Nanobody design against a pyridoxamine 5'-phosphate oxidase N-terminal domain-containing protein

This site on a pyridoxamine 5'-phosphate oxidase N-terminal domain-containing protein mixes acids and lysines with aliphatic and aromatic side chains, spread over helices and loops. A binder has to cover the nonpolar parts without stranding charges away from water. Structures and outcomes here are all computed, not measured, and may be mistaken.

Target sequence: MGIKLTKSDITFIKQLPIGRLATATEDCEPIVRPVWPVFDGVYVYIASDPDTPKLEQIESNPQVSIVFDDYDPNNWSNIKGVRIQGEAELLWNGEEYRYAHDLLKEKYPEYRTEEGGWKEGDLPIIKITPTFVNRWSSGSSWKK

Starting nanobody: EVQLVESGGGLVQAGGSLRLSCVASGITSKLRSLAWYRQPPGNERDWVATIAFSSPMYADSVKGRFTVSRDNAKNTLYLQMNSLEPEDTATYYCWDIIKDIWGQGTLVTVSS

Residues are numbered sequentially along each chain, not by an antibody scheme. Each trial makes swaps in the reference, meaning the best nanobody so far, and is compared with it.

Trial 1 puts asparagine in place of Ile98 in CDR3, and the design ranks far lower. The isoleucine rests against target Asp40 and Leu103, whereas the variant has no reliable predicted pose. A polar amide is probably a poor substitute for hydrocarbon beside that leucine.

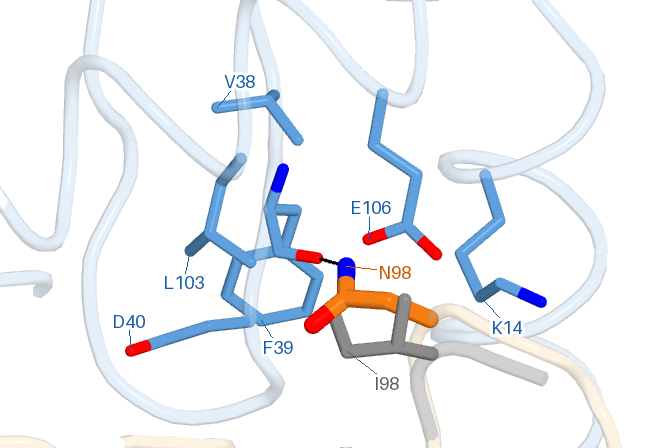
Asparagine in place of Ile98 near target Asp40, Leu103 and Glu106, with the old side chain gray, the new one orange and target residues blue. Dashes in these pictures mark polar contacts in a single prediction; the discussion ignores those that don't recur across predictions.

Trial 2 combines leucine in place of Ala52, glutamate in place of Trp95 and glycine in place of Lys99. It is far inferior by the score. In the reference, Ala52 in CDR2 touches target Val42, while in CDR3 Trp95 covers target Lys7 and Ile10 and Lys99 pairs with target Glu106. The variant cannot be placed with confidence. Crowding, lost aromatic surface and lost charge could each contribute.

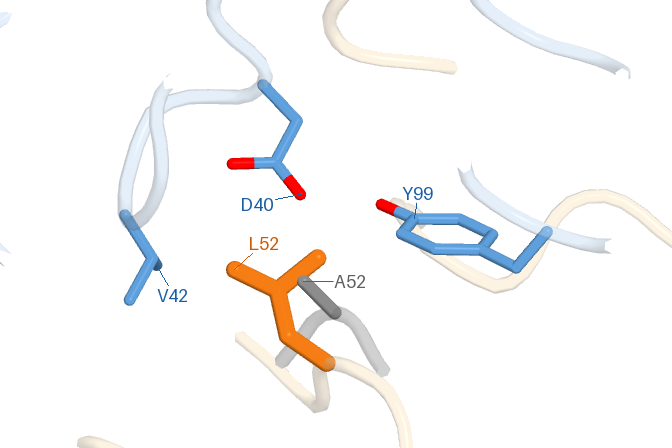
Leucine in place of Ala52, with target Asp40, Val42 and Tyr99.

Trial 3, with leucine in place of Arg32, arginine in place of Ser54 and threonine in place of Ser55, ranks higher and becomes the reference. In CDR1, Leu32 gives up a salt bridge to target Glu106 but keeps the packing on target Tyr99 and Leu103, adding contact with target Asp102 and a backbone hydrogen bond to that tyrosine. In CDR2, Arg54 pairs with target Glu95. Position 55, previously unengaged, takes over Ser54's hydrogen bond to target Tyr43 and lies against that ring and target Val42, plausibly helped by threonine's methyl group. Binder Asp60 also gains a salt bridge to target Lys4. No single swap can be credited.

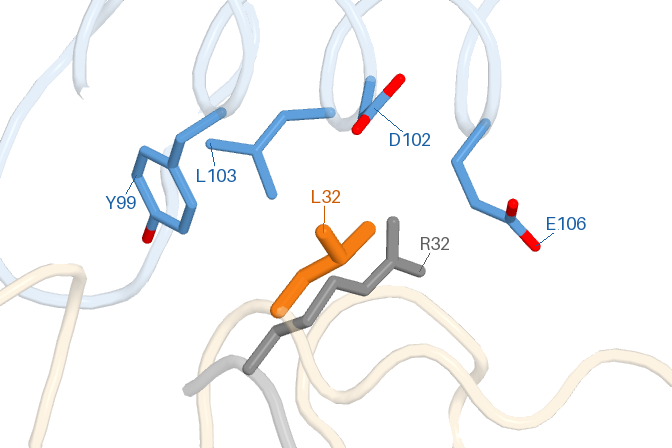
Leucine in place of Arg32, with target Tyr99, Asp102, Leu103 and Glu106.

Trial 4 tries leucine in place of Pro56 in CDR2. The result is far superior by the score and is carried forward. Neither residue makes lasting contact with the target, and the new Leu32 hydrogen bond and Asp60 salt bridge disappear, so the contacts do not explain the gain. Removing proline's backbone constraint may let the loop settle differently.

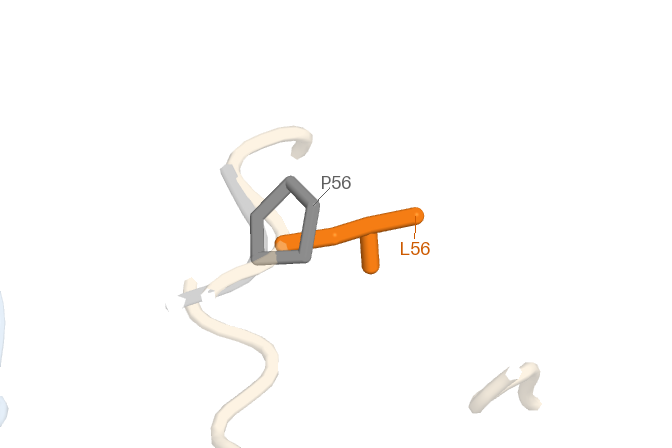
Leucine in place of Pro56, with no target residue near enough to draw.

With serine in place of Lys30 and leucine in place of Phe53, trial 5 ranks lower. Lys30 in CDR1 by now forms a salt bridge with target Asp102, and serine offers no replacement contact. Leu53 in CDR2 still meets target Glu95, Glu96 and Tyr99, but lacks Phe53's backbone hydrogen bond to the tyrosine. Either loss could matter.

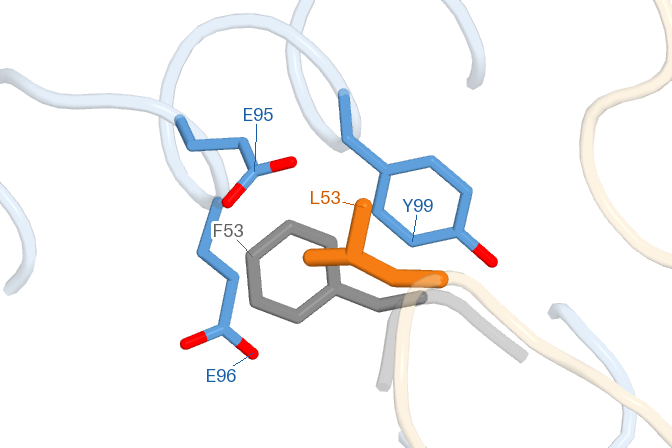
Leucine in place of Phe53, with target Glu95, Glu96 and Tyr99.

Trial 6 has serine in place of Phe53 and tyrosine in place of Asp100, and ranks far lower. No dependable pose emerges. Serine is probably too small to replace the ring against target Glu95, Glu96 and Tyr99, but the CDR3 swap also removes an acid that touches target Lys14.

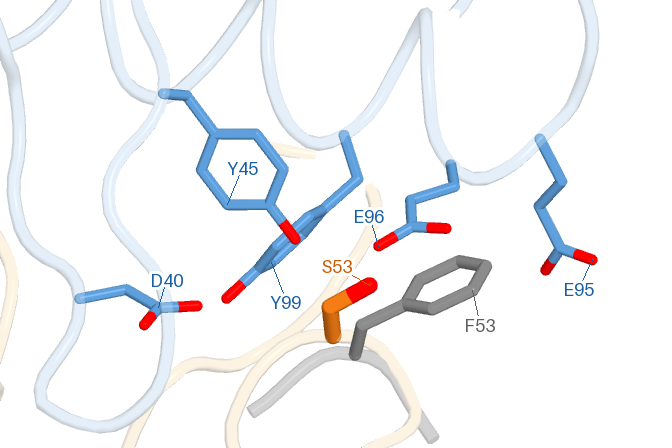
Serine in place of Phe53, with the variant laid onto the earlier design's pose near target Glu95, Glu96 and Tyr99.

Trial 7 brings asparagine in place of Lys30, histidine in place of Ser33 and isoleucine in place of Thr55. It is far inferior by the score, and its pose is uncertain. The swaps remove the charge facing target Asp102 and the hydroxyl beside target Tyr43. Histidine may also be too bulky where Ser33, in CDR1, hydrogen-bonds to the backbone of target Asp40.

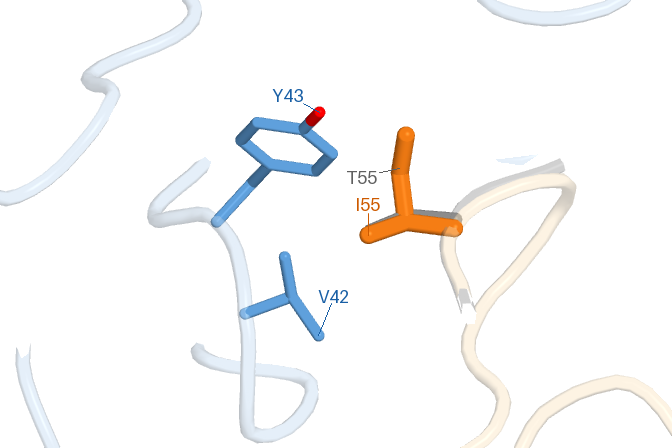
Isoleucine in place of Thr55, with target Val42 and Tyr43.

In trial 8, valine in place of Ala52, glutamine in place of Arg54 and glutamate in place of Lys99 give a design that ranks far lower. Without a trustworthy pose, only the old contacts offer clues. Valine adds bulk against target Val42, glutamine cannot keep the salt bridge to target Glu95, and glutamate may repel target Glu106.

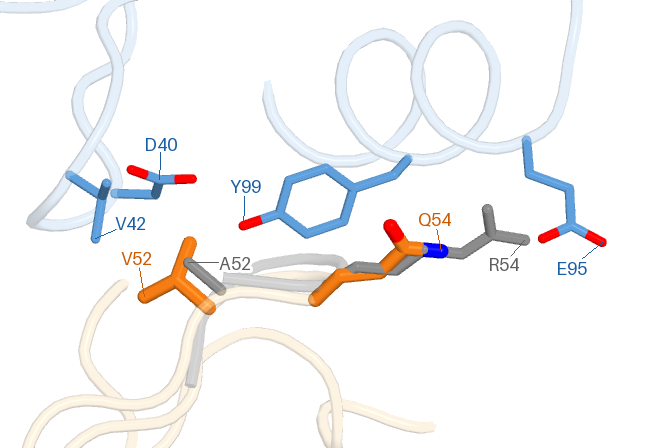
Valine in place of Ala52 and glutamine in place of Arg54, with target Asp40, Val42, Glu95 and Tyr99.

Trial 9, arginine in place of Lys99, ranks about level with the reference and is not kept. The lysine at this stage only leans on target Glu106, while arginine adds a salt bridge. An extra ion pair need not bring a net gain, perhaps because both charges must shed water to form it.

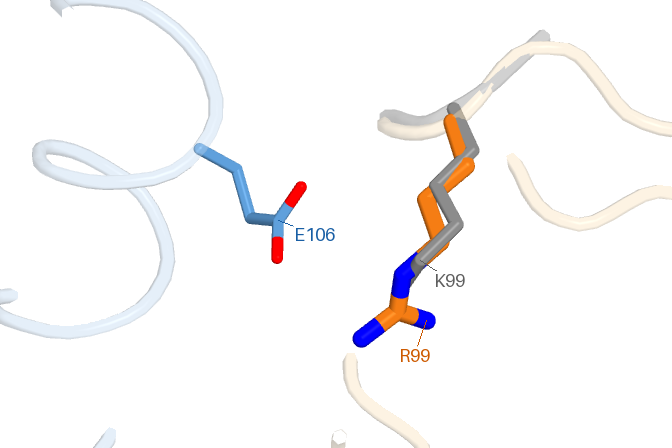
Arginine in place of Lys99, with target Glu106.

Trial 10 puts isoleucine in place of Thr50, asparagine in place of Lys99 and tyrosine in place of Asp100. The design ranks far lower and has no convincing pose. Thr50 in CDR2 only grazes target Val42, while Lys99 and Asp100 lie against target Glu106 and Lys14, respectively. Losing both complementary charges is a plausible cause, though the larger residue at 50 may contribute.

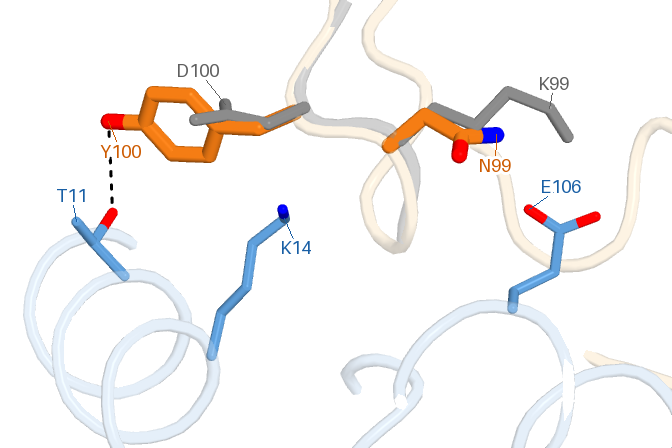
Tyrosine in place of Asp100 and asparagine in place of Lys99, with target Thr11, Lys14 and Glu106.

Trial 11 carries leucine in place of Ser29, alanine in place of Leu32 and proline in place of Met57, and is far inferior by the score. Position 29 stays unengaged, and position 57 still touches target Val42. Where Leu32 spans target Tyr99, Asp102 and Leu103, alanine only brushes the tyrosine. Binder Lys30 also loses its salt bridge, and framework Trp47 leaves target Lys4. Reduced packing is a likely cost, and proline may distort CDR2 as well.

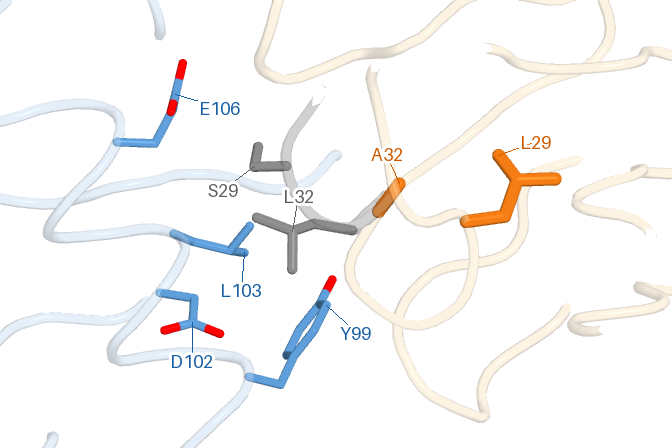
Alanine in place of Leu32 and leucine in place of Ser29, with target Tyr99, Asp102, Leu103 and Glu106.

With histidine in place of both Ser29 and Lys30, trial 12 ranks lower. Neither histidine engages the target steadily, and the salt bridge to target Asp102 is gone. Binder Leu32 parts from target Asp102 and Leu103, and binder Asp100 from target Lys14. A new backbone hydrogen bond from binder Ile98 to that lysine apparently does not compensate.

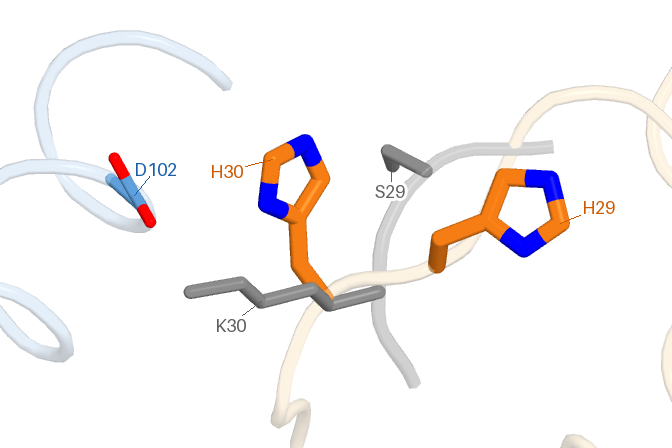
Histidine in place of Ser29 and Lys30 near target Asp102, with the old binder laid onto the new pose.

Trial 13 uses glutamate in place of Leu32, arginine in place of Ser33 and glutamate in place of Trp95. It is inferior by the score. Glu32 retains only target Tyr99, Arg33 trades the hydrogen bond at target Asp40 for a salt bridge to target Glu106, and binder Glu95 loses the tryptophan's hold on target Lys7 and Ile10. CDR3 also loses packing on target Glu106 and Lys14. These losses seem to outweigh the new ion pair.

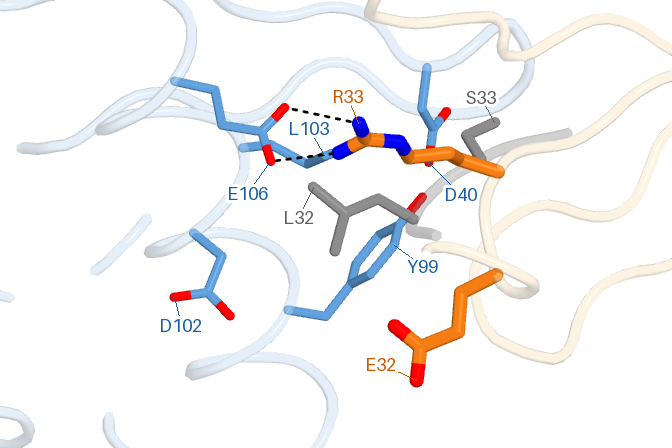
Glutamate in place of Leu32 and arginine in place of Ser33, with target Asp40, Tyr99, Asp102, Leu103 and Glu106.

Trial 14, with tyrosine in place of Lys30, arginine in place of Ser33 and serine in place of Thr55, ranks far lower. Its placement on the target is unresolved. The charge paired with target Asp102 is removed, a long side chain replaces a small one at target Asp40, and position 55 keeps a hydroxyl but loses a methyl near target Val42 and Tyr43. Their effects cannot be separated.

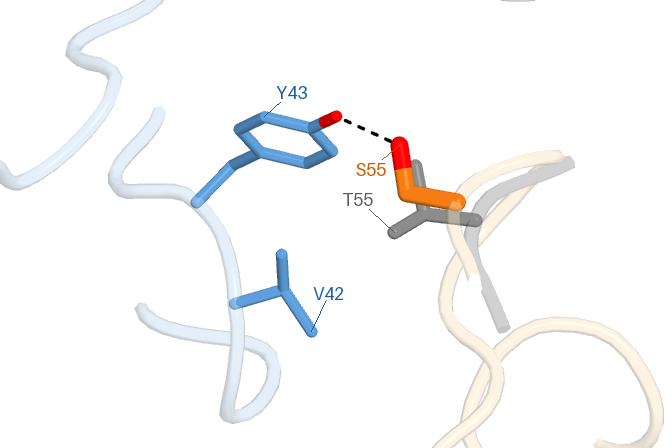
Serine in place of Thr55, with target Val42 and Tyr43.

Trial 15 pairs leucine in place of Phe53 with isoleucine in place of Arg54, and is far inferior by the score. No reliable pose results. CDR2 loses both its ring against target Glu95, Glu96 and Tyr99 and its countercharge for target Glu95, and purely aliphatic replacements may suit this acidic stretch poorly.

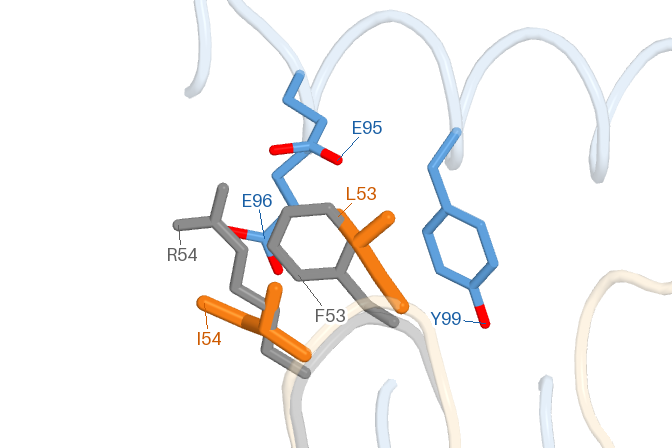
Leucine in place of Phe53 and isoleucine in place of Arg54, with target Glu95, Glu96 and Tyr99.

Trial 16 puts glycine in place of Thr28 and arginine in place of Lys99. It ranks higher, and both swaps enter the reference. Gly28 in CDR1 just reaches target Glu106, where threonine had no stable contact. Arg99 again adds a salt bridge to that glutamate, and binder Asp100 gains one with target Lys14. Since arginine alone makes little difference in trial 9, the gain seems to need glycine, by itself or in combination, perhaps through a more flexible backbone.

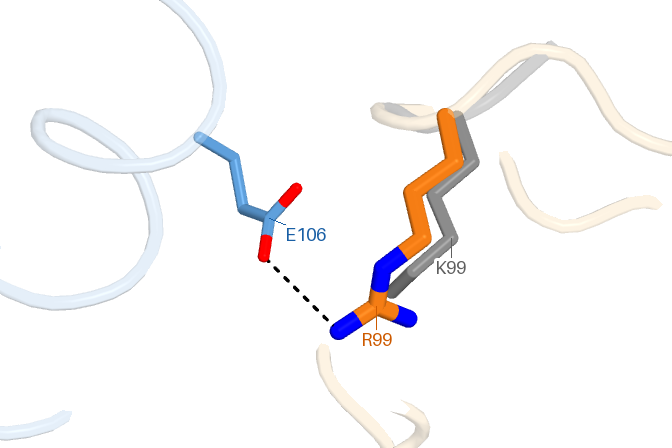
Arginine in place of Lys99, beside target Glu106.

Trial 17, tryptophan in place of Ile97 in CDR3, ranks far lower. Isoleucine sits against target Asp40, while tryptophan also reaches target Ile10, Phe39 and Gly41 and makes a backbone hydrogen bond to target Lys14. However, binder Trp95 loses target Ile10 and binder Ile98 loses target Asp40. The large ring appears to gain its contacts by displacing its neighbours.

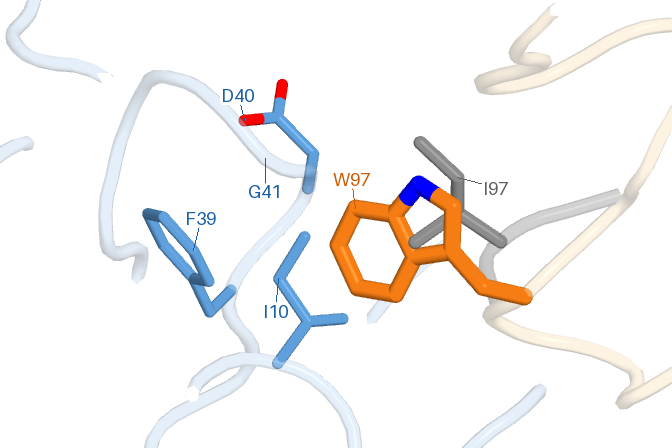
Tryptophan in place of Ile97, with target Ile10, Phe39, Asp40 and Gly41.

With tyrosine in place of Arg54, trial 18 is inferior by the score. A hydrogen bond and packing replace the salt bridge to target Glu95. Binder Leu31 and Ser33 gain contact with target Tyr99, as does binder Ile97 with target Gly41, but binder Lys30 loses its salt bridge and Leu32 leaves target Tyr99 and Leu103. The cost may lie in the missing charge, the rearranged CDR1 contacts or both.

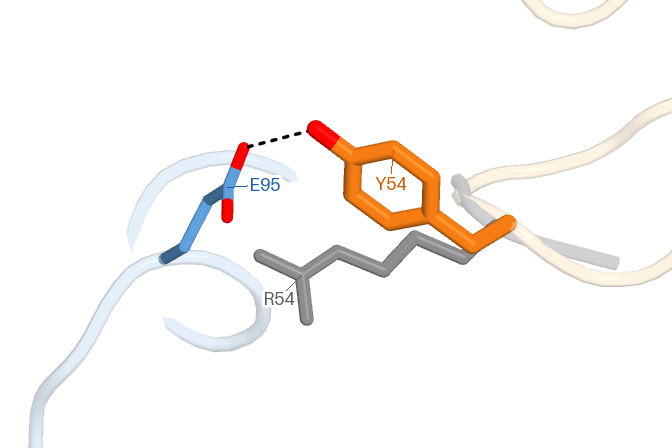
Tyrosine in place of Arg54, with target Glu95.

The best design overall comes from trial 16 and ranks far higher than the start. It carries Gly28, Leu32, Arg54, Thr55, Leu56 and Arg99, and its interface is predicted with confidence.

Final nanobody: EVQLVESGGGLVQAGGSLRLSCVASGIGSKLLSLAWYRQPPGNERDWVATIAFRTLMYADSVKGRFTVSRDNAKNTLYLQMNSLEPEDTATYYCWDIIRDIWGQGTLVTVSS

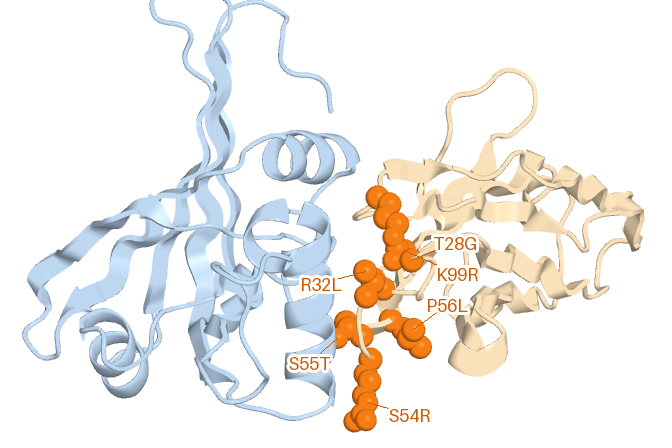
The whole final complex, with the target pale blue, the binder pale orange and side chains that differ from the start as orange spheres.

The predictions favor a binder that combines fitted nonpolar packing with complementary charges. The packing comes from Leu32 on target Tyr99 and Leu103, Ile98 on target Asp40 and Leu103, the Phe53 ring on target Glu95, Glu96 and Tyr99, and Trp95 on target Lys7 and Ile10. Framework Tyr37 and Trp102 also cover target Lys7, and Trp47 meets target Lys4. Positive side chains at binder positions 30, 54 and 99 face target Asp102, Glu95 and Glu106, respectively, while an acid at 100 faces target Lys14. Small hydroxyl residues at 33 and 55 supply hydrogen bonds to target Asp40 and Tyr43. Leucine is strongly preferred to proline at 56, despite making no steady contact.

Single swaps argue against asparagine at 98, tryptophan at 97 and tyrosine at 54. Grouped swaps give less certain warnings against shrinking or charging the packing residues, enlarging Ser33 or Ala52, and removing the matched charges. Added contacts alone do not ensure better predicted binding, especially when they displace existing ones.